Engineer: The target is an ArsR family transcriptional regulator from the TACK group.

Target sequence: MDEIEEIRKMFRMLMERMDKLESRYEEDRRIIETYKSLLNVYALILGRIANLERLARLFSSDLDRAIVKVLSDGEPRNISEITFEVKRLRGKASRRIIAERLRSLSQRGILERVEGKGKVYRLKQGLLREGFDQGIGGA

Starting minibinder: MRKGRKLSEREKRLLKKAEKKELKIVKKYEKAMKLLDEGKISFEEALKVAKKVFKELYELDKKVYEEFLKIQREEEEAAQ

The predicted pose of the binder on its target:
Amino acid sequence: MDEIEEIRKMFRMLMERMDKLESRYEEDRRIIETYKSLLNVYALILGRIANLERLARLFSSDLDRAIVKVLSDGEPRNISEITFEVKRLRGKASRRIIAERLRSLSQRGILERVEGKGKVYRLKQGLLREGFDQGIGGA
Amino acid sequence: MRKGRKLSEREKRLLKKAEKKELKIVKKYEKAMKLLDEGKISFEEALKVAKKVFKELYELDKKVYEEFLKIQREEEEAAQ
């Protein structure tokens, strides 16, 4: 939490330094522009850090990881179907606890609720395109 | 001082050395992300590497900026 805020502050300081360098050395722009490409790398890494921290928090629970694994094929499932499959993976599953975790995962943007008979959930589509499910399987 | 100052040869060498160091540090990040994609390390392990890499890049940039200020000061004094 505080560490991510510190890293964002570090990025802002890097941006300020690069602006000062650029304004002073405009005539050698190709060399400065090569070094300034570093800002693009920092931004990519910072975005990845934010995403990894969210994923690490979300999957600190084996139960949450199991739920997402059940939904990793992208197919929507109702709470009963998810509970059954999680029970197959873990040996035990409480429908009440699964429902609680499904609401939590949906509120955190990992799952989305789909209208239909009963309460149906699926993995949020953007996450499949980002390769989110690949990291889940590596345990 | 003003827009349009040209980089000295010392400044050009500094930037080229910094770029080489940057690429080495970024390779550490890329290796960790590949291991994560292959499922060989956890999200927590990848996060630790990403944070370490960002801090290393930050310290490199800070050092480079400080060297720019030093070189500029020395060259301005020598021009008097």

Analyst: Every structure and every change in binding discussed here is a prediction, with no measurement behind it.

Engineer: The first variant is L47V/Y65M. What do the original binder residues touch, and what happens?

Analyst: Both sit in helix 2, L47 against target I49, L52 and E53, and Y65 against target R17 and L21. Predicted affinity falls sharply, so the starting design remains the template, the design that each new variant builds on. No reliable bound structure emerges. Shortening the leucine and removing the aromatic ring may weaken two separate patches, but their effects cannot be told apart.

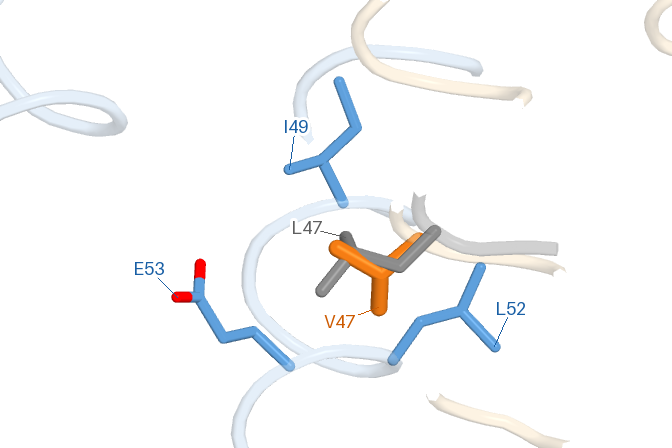
Binder L47V beside target I49, L52 and E53, with the old side chain gray, the new one orange and target residues blue. Each close-up shows one of several predicted models, with close polar atoms joined by dashes; the discussion ignores those that don't recur across predictions.

Engineer: What about K51S, in the same helix?

Analyst: K51 lies against target E3, I7 and I49 and forms a salt bridge with E3. Serine is predicted to impair binding. The variant's placement is uncertain, but serine plausibly lacks both the charge to pair with glutamate and the reach to cover the isoleucines.

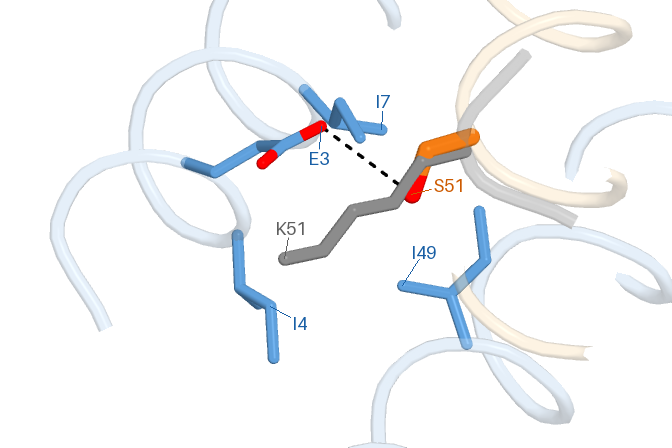
Binder K51S with target E3, I4, I7 and I49.

Engineer: How does G4H/L47W fare?

Analyst: G4, in a binder loop, only grazes target S23, R24, E26 and E27, while L47 meets target I49, L52 and E53. Predicted affinity falls, and the new contacts cannot be assigned with confidence. Tryptophan may be too bulky there, or the loop may need glycine's flexibility.

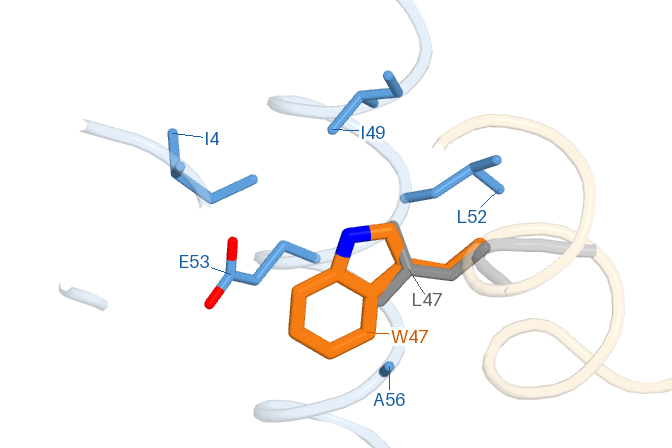
Binder L47W, overlaid on the earlier design's pose, near target I49, L52, E53 and A56.

Engineer: And R5L, in that loop?

Analyst: R5 makes a backbone-to-backbone hydrogen bond with target R24, and both touches and hydrogen-bonds to target Y25. Predicted affinity is about unchanged, so the template stays. Leucine rests against R24 and Y25 without those bonds, suggesting that they add little or that its packing compensates.

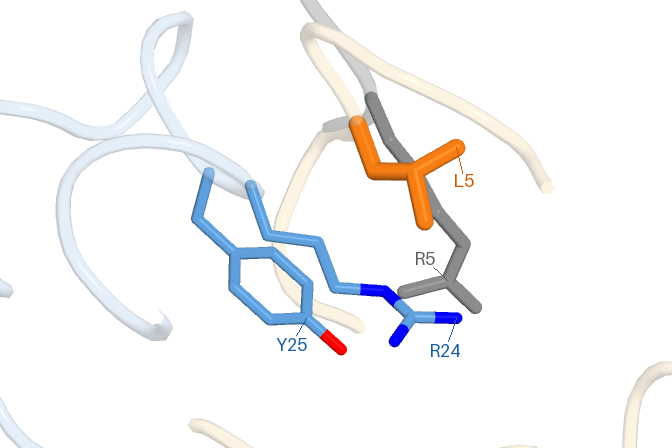
Binder R5L beside target R24 and Y25.

Engineer: What does E22H do?

Analyst: E22, in binder helix 1, leans on target L38. The mutation is predicted to improve binding, and this variant becomes the template. Histidine keeps the L38 contact. Elsewhere, binder F54 reaches target L46, binder Y58 gains a backbone hydrogen bond with target Y42, and binder D61 settles against target Y35, while binder R5 loses its hydrogen bonds. A largely neutral ring probably suits this hydrophobic stretch better than a carboxylate, which is costly to shield from water.

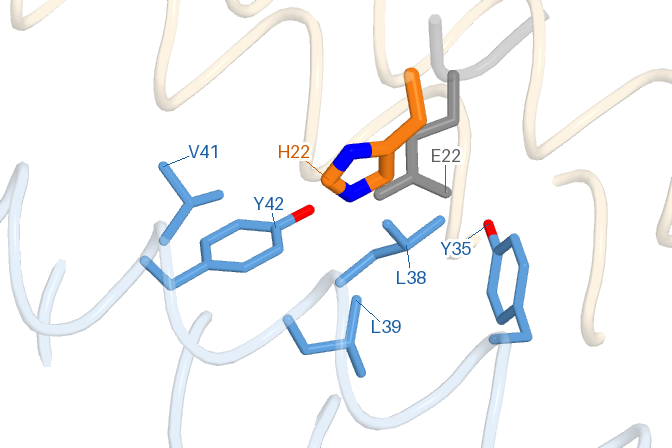
Binder E22H with target Y35, L38, L39, V41 and Y42.

Engineer: With H22 in place, what comes of F54L/D61H?

Analyst: In helix 2, F54 sits among target I7, F11, Y42, I45 and L46. D61 touches target L14, Y35 and Y42, hydrogen-bonding to both tyrosines. Predicted affinity rises, and both mutations enter the template. Leucine keeps the phenylalanine's partners and adds target I49. Histidine retains the contact and hydrogen bond with Y35, leaves L14 and Y42, and picks up target L39. Leucine may fit more comfortably, or removing another carboxylate from nonpolar surroundings may help, but neither mutation can take the credit alone.

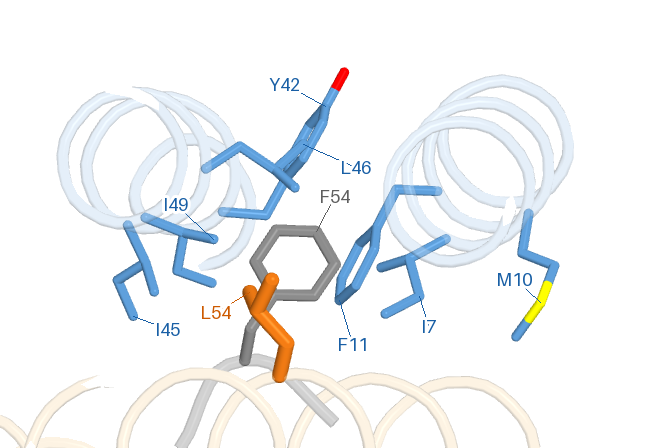
Binder F54L among target I7, F11, Y42, I45, L46 and I49.

Engineer: What about E11H, in helix 1?

Analyst: E11 touches target Y25 and hydrogen-bonds to it. Histidine is predicted to improve binding and is carried forward. It stays against Y25 without the bond. Binder K12 gains contact with target I31, and binder Q72 with target R24, though binder K51 loses its salt bridge to target E3 and binder L54 leaves target I49. Perhaps a ring against the tyrosine is worth more than a hydrogen bond for which water competes.

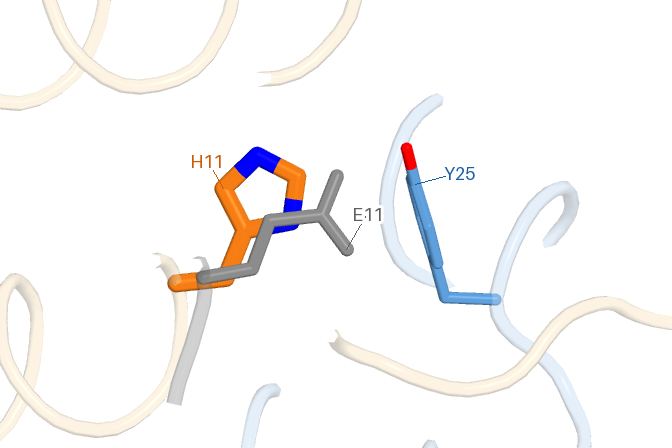
Binder E11H beside target Y25.

Engineer: How does F43Y compare with that template?

Analyst: F43, in helix 2, nestles against target L52, L55, A56, F59 and R65. Predicted affinity holds steady, and phenylalanine stays. Tyrosine hydrogen-bonds to the backbone of target I136 but gives up L52, so gain and loss may cancel.

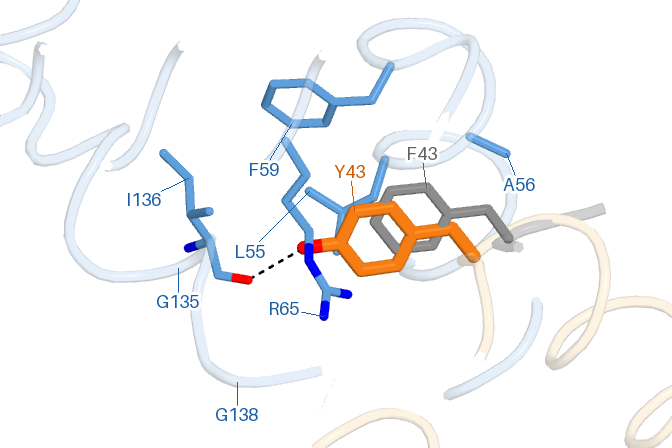
Binder F43Y with target L55, A56, F59, R65 and I136.

Engineer: And L54V?

Analyst: L54 occupies the hydrophobic pocket of target I7, F11, Y42, I45 and L46. With valine, predicted affinity falls. It touches target I49 but loses F11 and L46, and farther away binder D37 loses its salt bridge to target R48. The shorter side chain probably underfills the pocket, and valine is also less suited to helices.

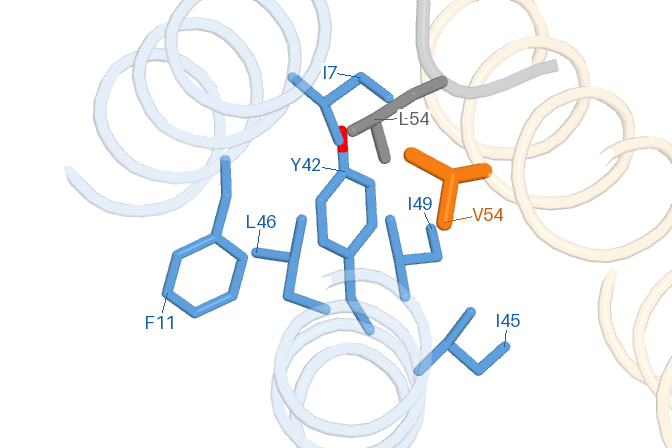
Binder L54V among target I7, F11, Y42, I45, L46 and I49.

Engineer: What happens with K6R, in the loop?

Analyst: K6 rests on target E27. There is no real change in predicted binding, so lysine stays. Arginine forms salt bridges with target E27 and D28, while binder R5 loses its backbone bond to target R24. Salt bridges exposed to water often yield little net gain, which may apply here.

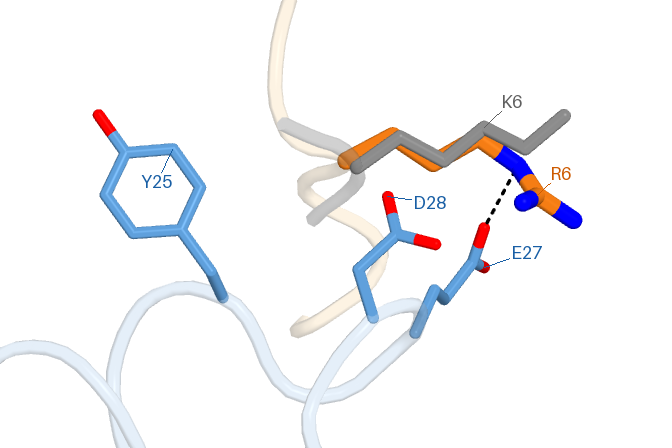
Binder K6R near target Y25, E27 and D28.

Engineer: What does L54W do?

Analyst: The leucine again starts among target I7, F11, Y42, I45 and L46. Tryptophan is predicted to impair binding. It adds target I49 and a hydrogen bond to the backbone of Y42, but both it and binder Y58 lose touch with F11. Valine also loses F11, so the pocket seems to reward a shape that preserves that contact more than sheer bulk.

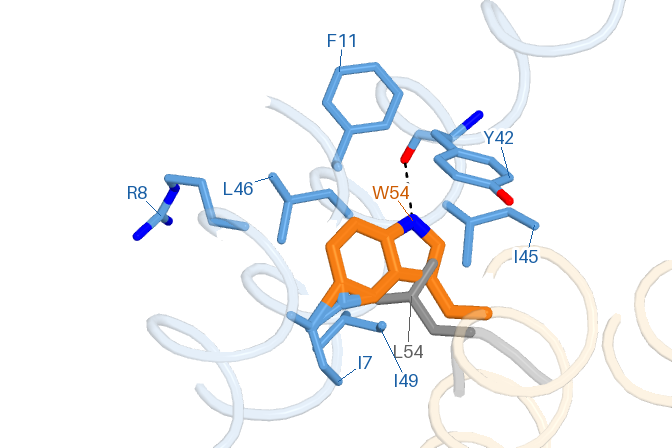
Binder L54W among target I7, F11, Y42, I45, L46 and I49.

Engineer: How about R5Q?

Analyst: In this template, R5 makes backbone hydrogen bonds with target R24 and E27 and lies against target R24 and Y25, with its positive charge near that of R24. Predicted affinity stays about level, and the template is kept. Glutamine preserves those contacts, removes the like-charge pairing and adds a hydrogen bond to R24. Since leucine is also neutral in effect, this side chain appears to matter little.

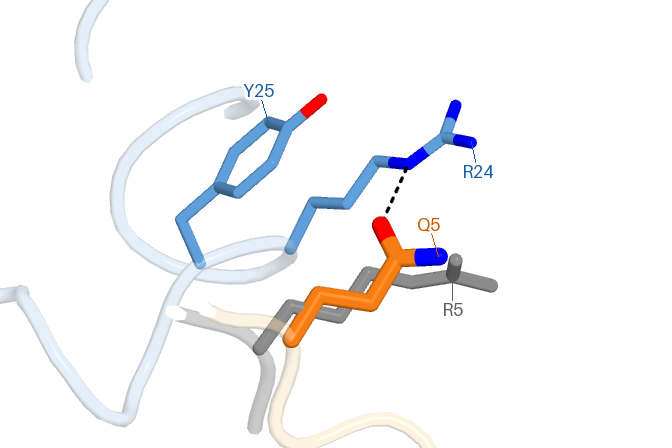
Binder R5Q beside target R24 and Y25.

Engineer: And E19D, in helix 1?

Analyst: E19 touches target L38. The mutation leaves predicted binding much the same and is not adopted. Aspartate still reaches L38 with the same charge, so the extra length of glutamate seems unimportant.

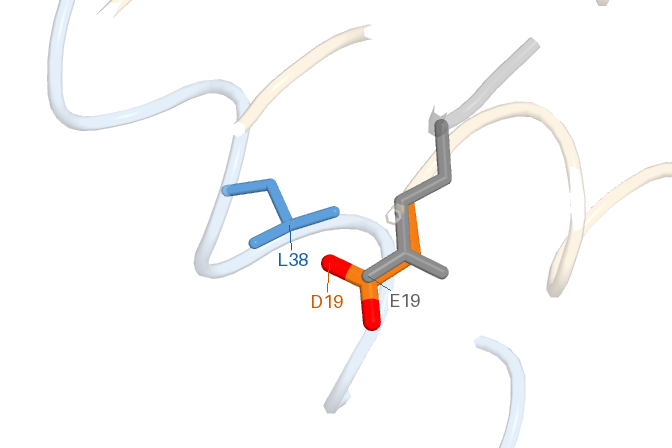
Binder E19D beside target L38.

Engineer: What comes of D37K, farther along that helix?

Analyst: D37 forms a salt bridge with target R48. Predicted affinity is essentially unchanged, and aspartate stays. Lysine loses the bridge and only brushes target I136, which suggests that this ion pair contributes little.

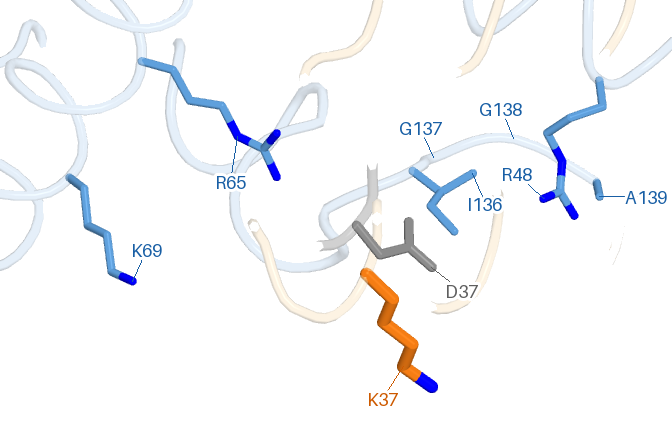
Binder D37K with target R48, R65, K69 and I136.

Engineer: How does L7Q/E19G fare?

Analyst: Loop residue L7 tucks against target Y25, D28, I31 and I32, with a backbone hydrogen bond to D28, and E19 touches target L38. Together the mutations are predicted to impair binding. Glutamine merely skims D28, glycine hardly reaches L38, and binder R5 loses its backbone bond to target R24 and its contact with Y25. Losing the leucine may unseat the loop, although glycine could also destabilize helix 1.

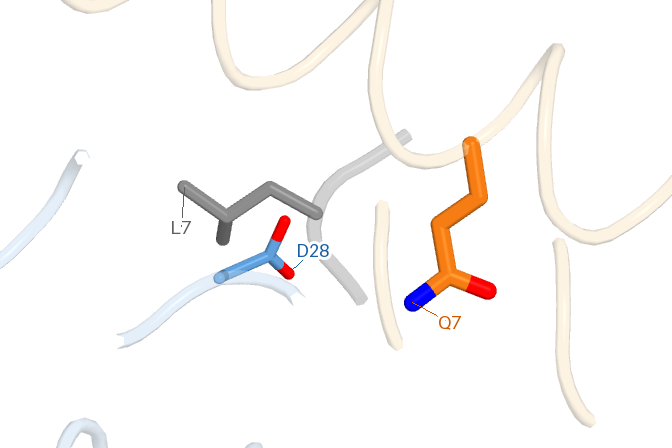
Binder L7Q near target D28, with the old binder superimposed on the new pose.

Engineer: What about D37E/F43Y?

Analyst: D37 pairs with target R48, and F43 contacts target L52, L55, A56, F59 and R65. Predicted affinity hardly moves, so neither mutation is kept. Glutamate loses the salt bridge and only grazes target G138 and A139, while tyrosine trades L52 for A139. This agrees with the tolerance both positions show in single mutations.

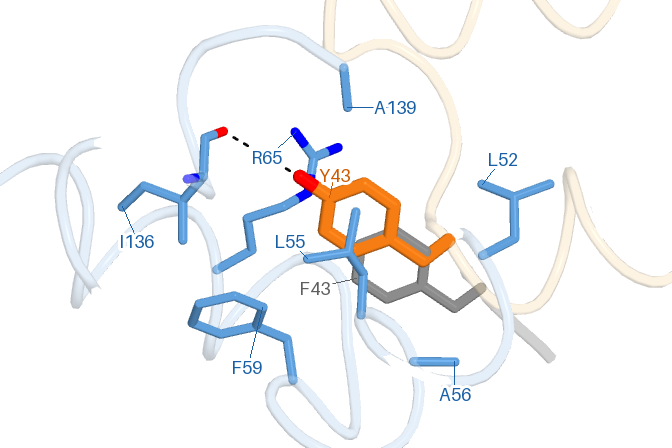
Binder F43Y with target L52, L55, A56, F59, R65 and A139.

Engineer: And L15G?

Analyst: L15, in helix 1, lies against target Y35. Here predicted affinity falls. Glycine makes no lasting contact with the target, and binder K12 loses target I31. The likely costs are a missing hydrophobic contact and a more flexible helix.

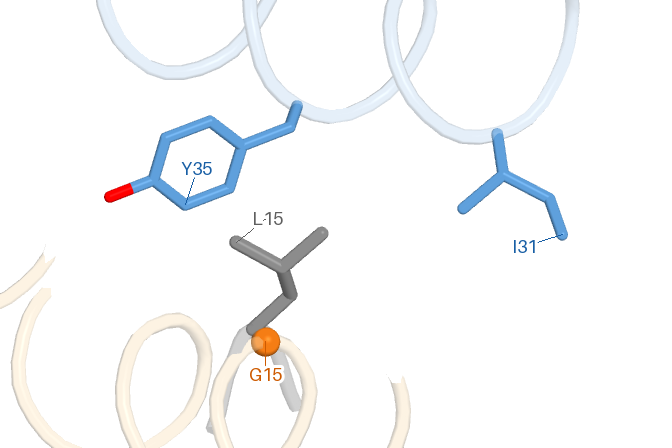
Binder L15G near target I31 and Y35.

Engineer: What does L69Y do?

Analyst: L69, in helix 2, has only a glancing contact with target L21. Tyrosine is predicted to impair binding, so leucine stays. The new ring finds no consistent partner on the target. Binder Q72 loses its packing against target R24, while binder Y65 gains target M18. These shifts do not clearly explain the result.

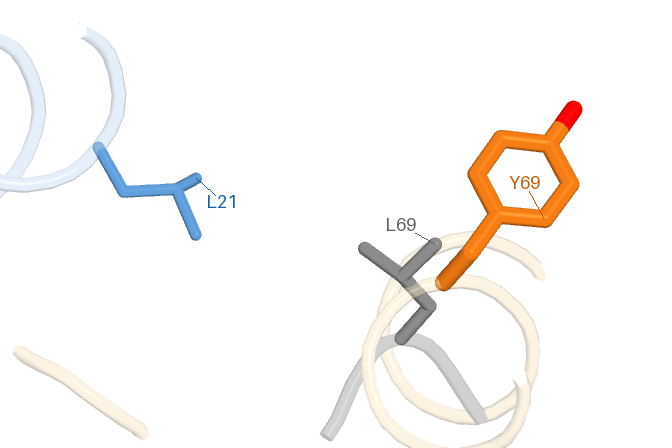
Binder L69Y near target L21.

Engineer: Which design comes out best overall?

Analyst: The template carrying E11H/E22H/F54L/D61H. Its predicted affinity is far above that of the starting design, and its interface is modelled with confidence.

Final sequence: MRKGRKLSERHKRLLKKAEKKHLKIVKKYEKAMKLLDEGKISFEEALKVAKKVLKELYELHKKVYEEFLKIQREEEEAAQ

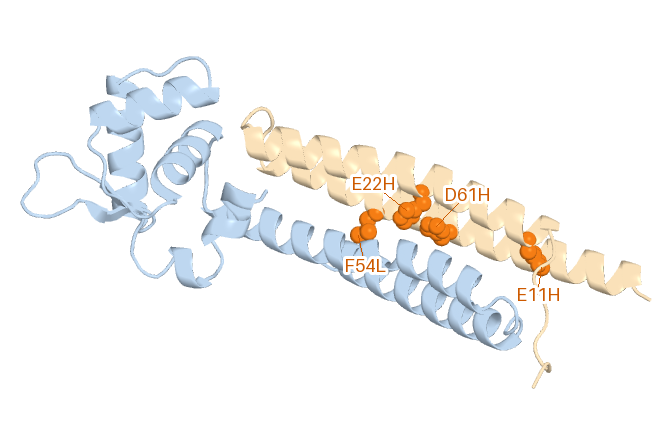
The whole final complex, with the target pale blue, the binder pale orange and the side chains changed by E11H/E22H/F54L/D61H as orange spheres.

Engineer: So what does this target want from a binder?

Analyst: The predictions favor a long, mostly hydrophobic contact surface across both helices. At its center, binder position 54 suits leucine, which fits among target I7, F11, Y42, I45 and L46. Toward one end, either phenylalanine or tyrosine at binder 43 covers target L55, A56 and F59. Toward the other, binder L15 covers target Y35, and binder L7 appears to anchor the loop on target I31 and I32. Binder L7, L47 and Y65 all look worth keeping, though that evidence comes from paired mutations. The long, positive side chain of binder K51 is favored over serine.

The predictions also favor histidine over acidic residues at binder 11 and 22, facing target Y25 and L38. The same may hold at binder 61, against target Y35 and L39, although that mutation appears only alongside F54L.

Changing salt bridges or hydrogen bonds at binder 5, 6 and 37 does little for predicted affinity. What to avoid is a smaller or much bulkier residue at binder 54, glycine in place of a helical leucine that touches the target, and tyrosine at binder 69, where the added ring finds no steady contact.